The target was a VOC domain-containing protein from the Nitrospinae/Tectomicrobia group, and the binder was a nanobody. The site spanned two helices and a short glycine loop leading into a strand.

Target sequence, possibly one domain of the full protein: MDFSFDHVHLICRDVKGMAEFFERVFGGERILDDPDFHGAPNIVVRVGAAKVFCRGVRPNEKPGPSCGGSVMGLDHFSFTVEDTREAAEFVRARGARFIREPGPSGLGGRWTAYIQAPEEVRIELSQRTI

Starting nanobody: QVQLQESGGGLVQPGGSLRLSCSASGSLSNINAMGWYRQALGKQRELVANIFSSGSTYYIDSVKGRFTISRDNAKNMVYLQMNSLKPEDTAVYFCNALIRTGSYGSKFTDYWGQGTQVTVSS

Backbone model:
């Protein structure tokens, strides 16, 4: 039995704005635009091998509020990069805002950076090591 | 290899309009985005507008409502219509193409034009 990571699912107030963010900042490719995914729009953006679902709030759904600080459960997600400093300049040139600038604070001393996405979503860039 | 050629820069009075054009040639498969960046004297190059392969667009806040990016895929042209120009829009404007490379489109190469000067005198 083989498992692989398929996607992260984001419930968004601004579906188009969230999808555009991944297209612009991470060079993501919009691979699906469904105006009615079980009652709400869903735009799927592929970033490397991973997918990001940018979905709206469904009619009977009451999602909890976004939180700007640390959260129990899913706090952030990460993209692997070959060179965190180079990747940081790539996203900065495309208007990304940093929560934390690149530094060697990651697991095993790897270089990481943290990006502020819309709607309080936080994204890590994590350097591949050997 | 991608070659980009800008045109349409010039001198204009505040409130005026200019239309920048960018002609793309070469290996144009796998374009992620095309767009415009600008660099004012003594400043870093900054993004102005993008148009993505999906057709969606992005503008920085200072140009929203005044600038419109568009493309003609048949001619491999990208345009930036700049209306209500202000002195702070004065810069060299560069056409950019971001090409996806590598597996799953996870690597990129930037291509740049030579730049065209836009001057809004006041």
């Amino acid at each position: 039995m083989d498992f692989s990571f398929d996607h992260v699912h984001l419930i968004c107030r601004d579906v188009k704005g969230m999808a555009e963010f991944f297209e612009r900042v991470f060079g993501g490719e919009r691979i699906l635009d469904d105006p009615d995914f079980h009652g709400a729009p869903n735009i799927v953006v592929r970033v490397g091998a991973a997918k990001v679902f940018c979905r709206g709030v469904r009619p009977n759904e009451k999602p909890g509020p976004s939180c700007g600080g640390s959260v129990m459960g899913l706090d952030h997600f990460s993209f692997t990069v070959e060179d965190t400093r180079e990747a940081a300049e790539f996203v900065r040139a495309r208007g990304a805002r940093f929560i934390r600038e690149p530094g060697p604070s990651g697991l095993g001393g790897r270089w990481t950076a943290y990006i502020q996405a819309p709607e309080e979503v936080r994204i890590e860039l994590s350097q591949r090591t050997i | 290899q991608v070659q980009l050629q800008e045109s349409g820069g010039g001198l204009v009075q505040p409130g005026g309009s200019l239309r920048l054009s960018c002609s793309a040639s070469g290996s144009l498969s796998n374009i992620n985005a095309m767009g415009w960046y600008r660099q004012a004297l003594g400043k870093q190059r900054e993004l102005v507008a993008n148009i993505f392969s999906s057709g969606s667009t992005y503008y920085i806040d200072s140009v929203k409502g005044r600038f419109t990016i568009s493309r003609d895929n048949a001619k491999n042209m990208v345009y930036l219509q700049m209306n209500s120009l202000k002195p702070e829009d004065t810069a060299v404007y560069f056409c950019n193409a971001l090409i996806r490379t590598g597996s799953y489109g996870s690597k990129f190469t930037d291509y740049w034009g030579q730049g065209t000067q836009v001057t809004v005198s006041s």

On the target, one helix presented the charged Glu20, Glu23 and Arg24, followed by Gly27 and Gly28 in the loop and Glu29 on the strand. The other helix contributed Phe90, Ala93 and Arg94. Numbering is sequential along each chain and follows no antibody scheme. All structures and outcomes came from computational assessment of the interface, not from experiments.

## Mutant 1: Leu98→Glu

Leu98→Glu, in the nanobody's CDR3, ranked far worse than the start. The leucine had rested against target Phe90 and Arg94, whereas the mutant could not be placed reliably on the target. A nearby arginine can make glutamate look attractive, but the cost of burying a charge beside a phenyl ring probably outweighed any attraction.

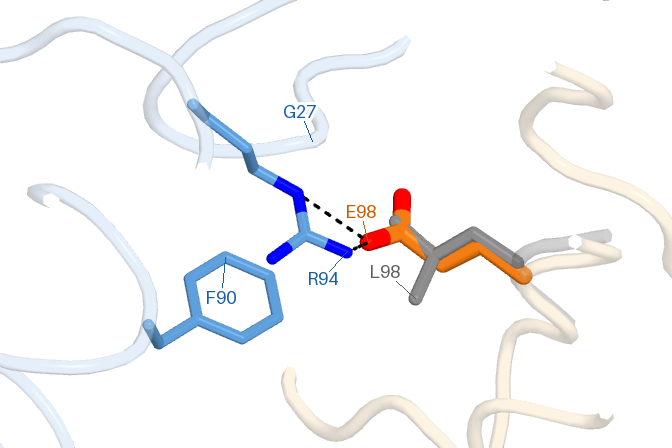
Leu98→Glu near target Gly27, Phe90 and Arg94, with the old side chain in gray, the new one in orange and target residues in blue. Each close-up shows one of several predicted models, with close polar atoms joined by dashes; a bond that most other predictions lack is treated as absent in the text.

## Mutant 2: Phe108→Leu

Phe108→Leu in CDR3 was expected to help, and it was carried forward. Phenylalanine had touched target Gly27 and Phe90, while leucine kept only Gly27. Elsewhere, binder Tyr37 met target Ala93 and binder Arg100 formed a salt bridge with target Glu29, although binder Ser54 and Ser56 lost their hydrogen bonds to target Glu23. The smaller side chain may have let the nanobody settle differently.

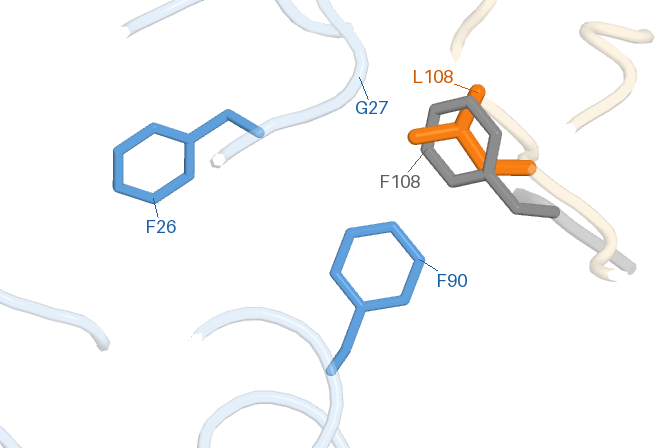
Phe108→Leu beside target Phe26, Gly27 and Phe90.

## Mutant 3: Phe52→Tyr, Tyr58→Asp, Asp110→Lys

Combining Phe52→Tyr and Tyr58→Asp in CDR2 with Asp110→Lys in CDR3 ranked far below the best design so far. The original aromatics had together covered target Glu20, Glu23 and Arg24, and Asp110 had paired with target Arg94. No dependable binding mode emerged. Losing a ring or facing arginine with lysine could each have hurt, but the effects were inseparable.

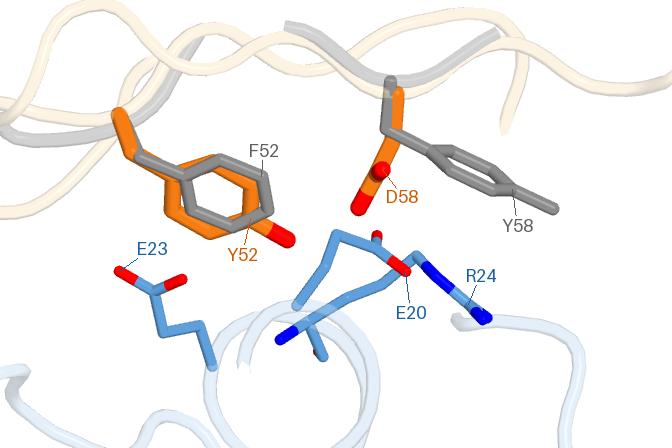
Phe52→Tyr and Tyr58→Asp laid onto the earlier design's pose, with target Glu20, Glu23 and Arg24.

## Mutant 4: Asn32→Phe, Arg100→Ser, Leu108→Tyr

Asn32→Phe in CDR1, together with Arg100→Ser and Leu108→Tyr in CDR3, was expected to hurt badly. Asn32 had hydrogen-bonded to the backbone of target Gly27, Leu108 had lain against that glycine, and Arg100 had paired with target Glu29. The mutant's placement was uncertain, so lost polar contacts and crowding at the loop were only possible explanations.

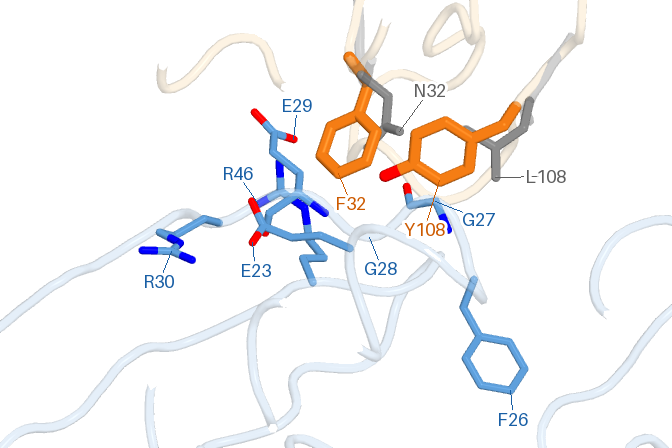
Leu108→Tyr and Asn32→Phe overlaid on the earlier design's pose, near target Glu23, Gly27, Gly28 and Glu29.

## Mutant 5: Asn32→His

Asn32→His ranked better and joined Leu108 in the best design so far. Histidine still lay against target Gly27, but its hydrogen bond went to the backbone of target Glu23 instead. The imidazole ring probably suited this spot because it offered a flat packing surface along with a polar group that could reach the helix backbone.

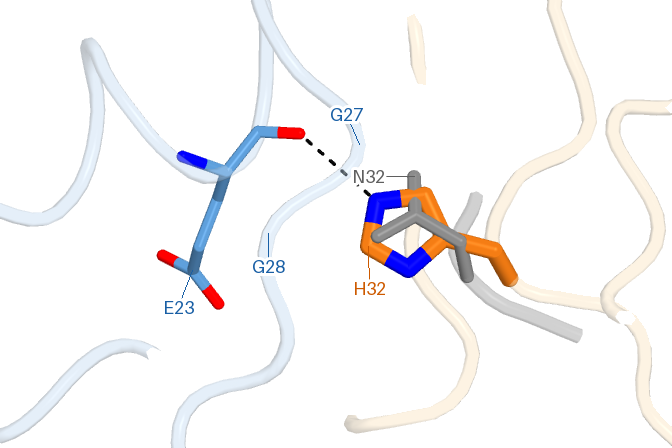
Asn32→His with target Glu23, Gly27 and Gly28.

## Mutant 6: Tyr58→Gln

With Tyr58→Gln, the design ranked far worse. Tyrosine had leaned on target Glu20 and Arg24, and its replacement left no trustworthy model of the complex. Charged residues have hydrocarbon stems, which a broad ring probably covered better than a flexible amide could.

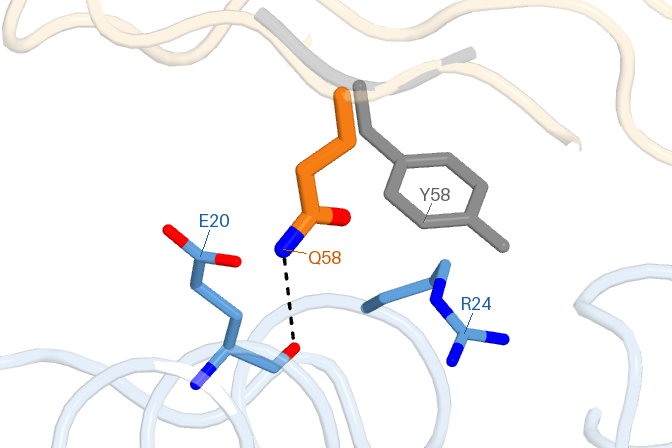
Tyr58→Gln opposite target Glu20 and Arg24.

## Mutant 7: Ser106→Ala

Ser106→Ala in CDR3 left the ranking essentially unchanged and was not kept. Serine had made no consistent contact, and alanine only grazed target Gly48, suggesting that this position contributed little to the interface.

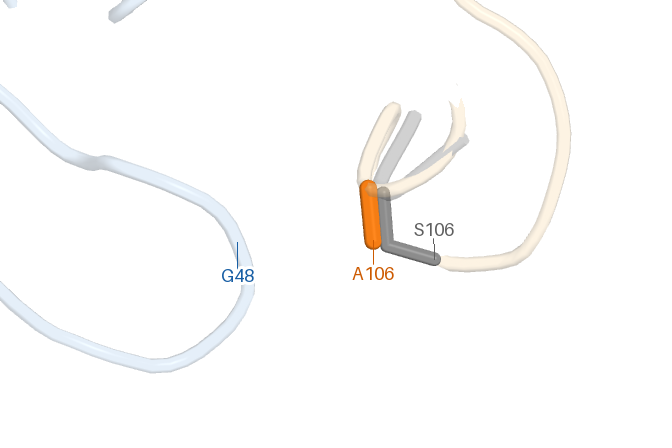
Ser106→Ala near target Gly48.

## Mutant 8: Tyr58→Gln, Tyr104→Arg, Asp110→Glu

Tyr58→Gln plus the CDR3 changes Tyr104→Arg and Asp110→Glu ranked worse than the best design so far. Gln58 retained target Arg24 but lost Glu20. Tyr104 had merely brushed target Arg46, whereas Arg104 made a backbone hydrogen bond to it. Glu110 preserved aspartate's contact with target Phe90 and its salt bridge to Arg94, and binder Ser106 came against target Gly48. The setback was smaller than with Gln58 alone, so one or both companions may have partly compensated.

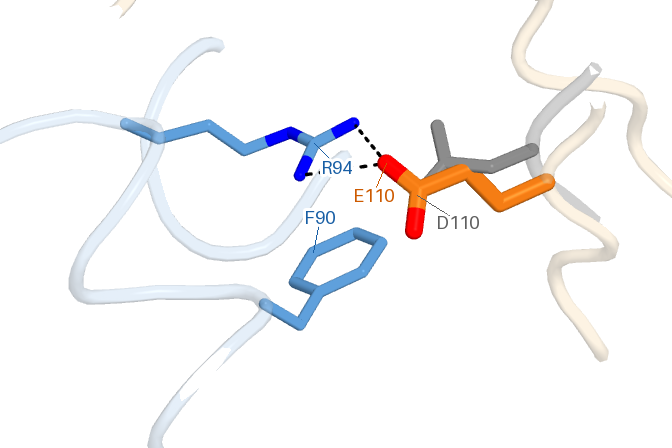
Asp110→Glu with target Phe90 and Arg94.

## Mutant 9: Leu98→Met

Leu98→Met was expected to hurt greatly. Leucine had by now been touching only target Phe90, while methionine reached Arg94 too, and binder His32 and Ser54 gained packing against target Glu23 and Arg30, respectively. However, the backbone hydrogen bond between the nanobody's framework Leu47 and target Ala93 disappeared. The longer side chain may have nudged the framework away from the helix, at a cost the extra packing did not repay.

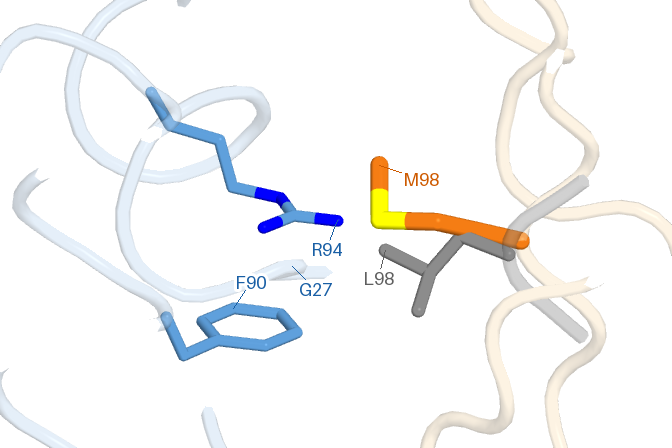
Leu98→Met among target Gly27, Phe90 and Arg94.

## Mutant 10: His32→Leu

The His32→Leu mutant ranked worse. Leucine lay against target Glu29, giving up histidine's contact with Gly27 and its hydrogen bond to the Glu23 backbone. Binder Ser54 picked up target Arg30, but binder Arg100 ended up close to the similarly charged target Arg46. Both the missing hydrogen bond and that repulsion plausibly contributed.

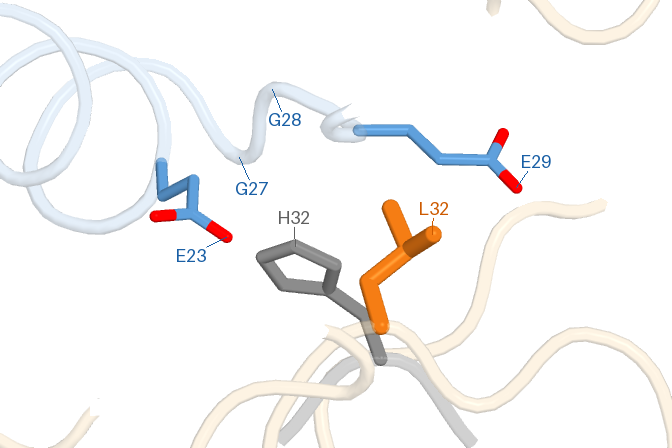
His32→Leu alongside target Glu23, Gly27, Gly28 and Glu29.

## Mutant 11: Tyr104→Arg

On its own, Tyr104→Arg was expected to be neutral, and it was not adopted. Tyrosine's glancing contact with target Arg46 gave way to no persistent contact at all. The hydrogen bond seen in mutant 8 did not recur, so it may have depended on the accompanying changes.

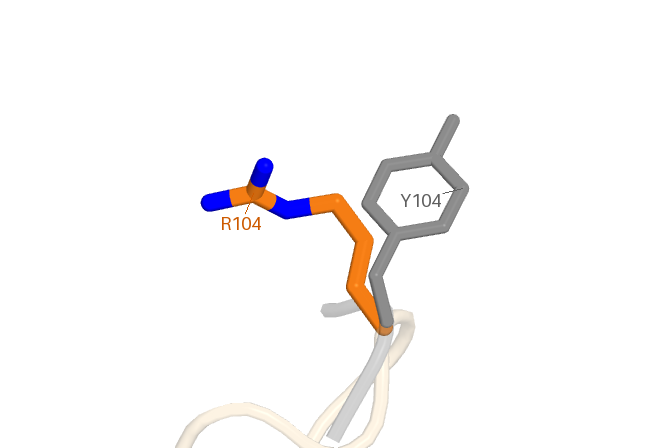
Tyr104→Arg, with no target residue close enough to be drawn.

## Mutant 12: Ile31→Phe, Tyr58→Gln, Leu98→Val

Ile31→Phe in CDR1, combined with Tyr58→Gln and Leu98→Val, ranked much worse. Ile31 had no regular partner, but Tyr58 had covered target Glu20 and Arg24, and Leu98 had met target Phe90. The mutant found no convincing position on the target. Gln58 had been very damaging alone and might have sufficed here, leaving the effects of the other changes unknown.

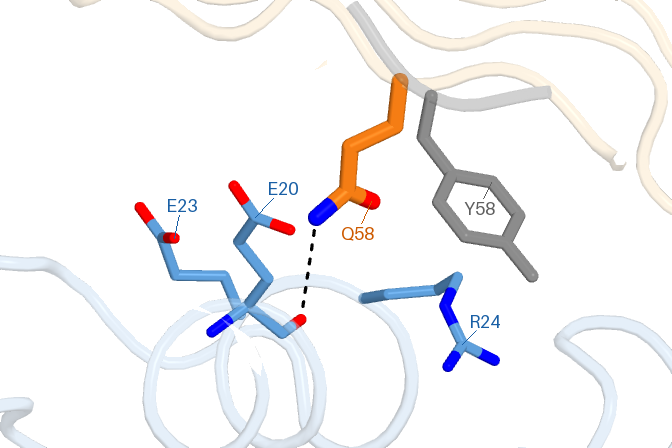
Tyr58→Gln near target Glu20, Glu23 and Arg24.

## Mutant 13: Tyr58→Trp, Tyr104→Ser, Asp110→Ser

Together, Tyr58→Trp, Tyr104→Ser and Asp110→Ser ranked better, and all three were carried forward. Tryptophan covered target Glu20 and Arg24 as tyrosine had, while Ser104 lost the faint contact with target Arg46. Ser110 only skimmed target Arg94, giving up the salt bridge and the contact with Phe90. The larger indole may have covered the helix better, although no mutant isolated it. The salt bridge was evidently dispensable in this combination.

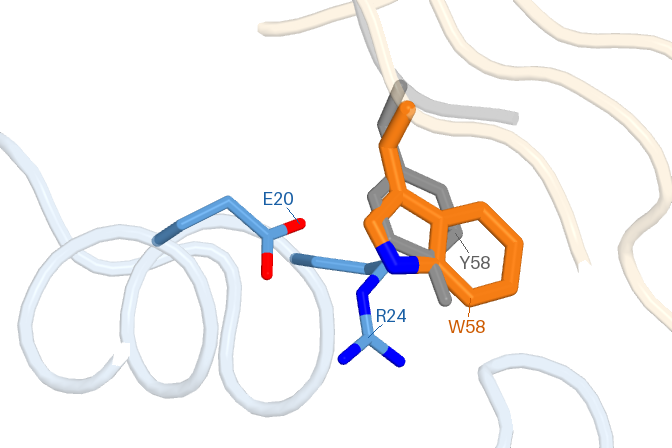
Tyr58→Trp against target Glu20 and Arg24.

## Mutant 14: Arg100→Met

Arg100→Met ranked far worse than the best design so far. Arginine had lain along target Glu29 while hydrogen-bonding to the backbone of Gly27 and Gly28. Methionine kept only the packing on Glu29. Because its side chain cannot donate hydrogen bonds, the comparison suggested that arginine's polar tip supplied much of its value.

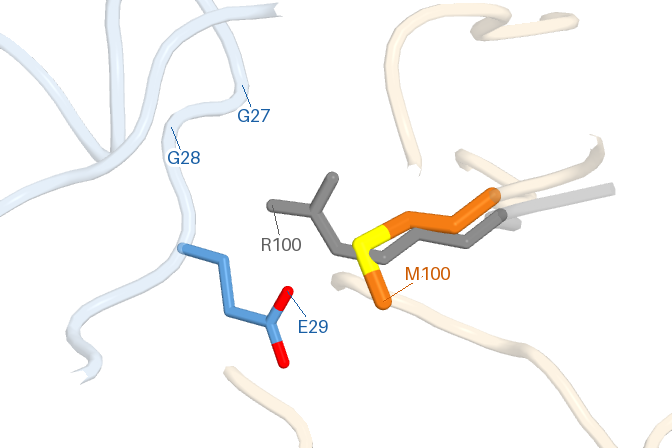
Arg100→Met with target Gly27, Gly28 and Glu29.

## Mutant 15: Leu108→Asp

Leu108→Asp was expected to hurt severely. Leucine had sat against target Gly27, and with aspartate the complex could not be modelled with confidence. A carboxylate there would probably have shed water without finding a compensating partner on the glycine loop.

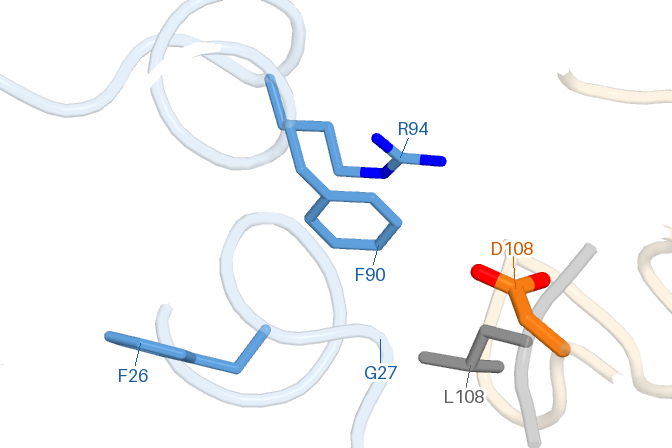
Leu108→Asp near target Phe26, Gly27, Phe90 and Arg94.

## What the predictions favored

Mutant 13 was the best design overall, ranking far better than the start with a confidently predicted interface. It carried Asn32→His, Tyr58→Trp, Tyr104→Ser, Phe108→Leu and Asp110→Ser.

Final nanobody: QVQLQESGGGLVQPGGSLRLSCSASGSLSNIHAMGWYRQALGKQRELVANIFSSGSTWYIDSVKGRFTISRDNAKNMVYLQMNSLKPEDTAVYFCNALIRTGSSGSKLTSYWGQGTQVTVSS

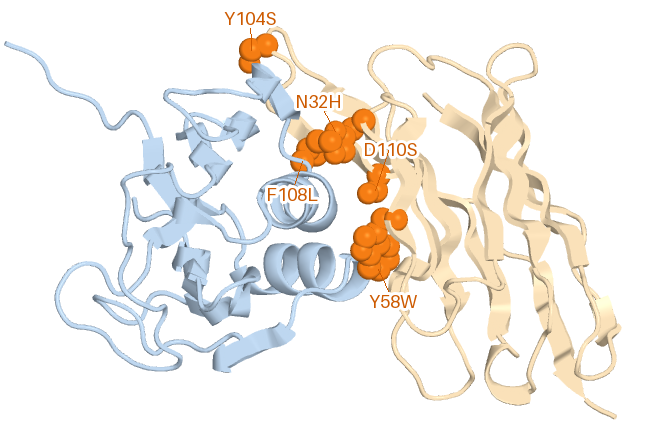
The whole final complex, with the target in pale blue, the binder in pale orange and side chains that differ from the start as orange spheres.

Along the target's charged helix, the predictions favored aromatic cover, with binder Trp58 on Glu20 and Arg24 and binder Phe52 on Glu23 and Arg24, though Phe52 was never changed alone. Around the glycine loop, they favored side chains able to hydrogen-bond to the target backbone, His32 and Arg100, with the nonpolar Leu108 against target Gly27. At the other helix, they favored binder Leu98 against Phe90, supported by framework Tyr37 and Leu47 on target Ala93 and Arg94.

Binder positions 104 and 106 appeared tolerant, and the best design did without a salt bridge from 110. The changes to avoid, according to the predictions, were an acidic residue at 98 or 108, the longer methionine at 98, loss of the ring at 58, and nonpolar replacements that removed the hydrogen bonds at 32 or 100.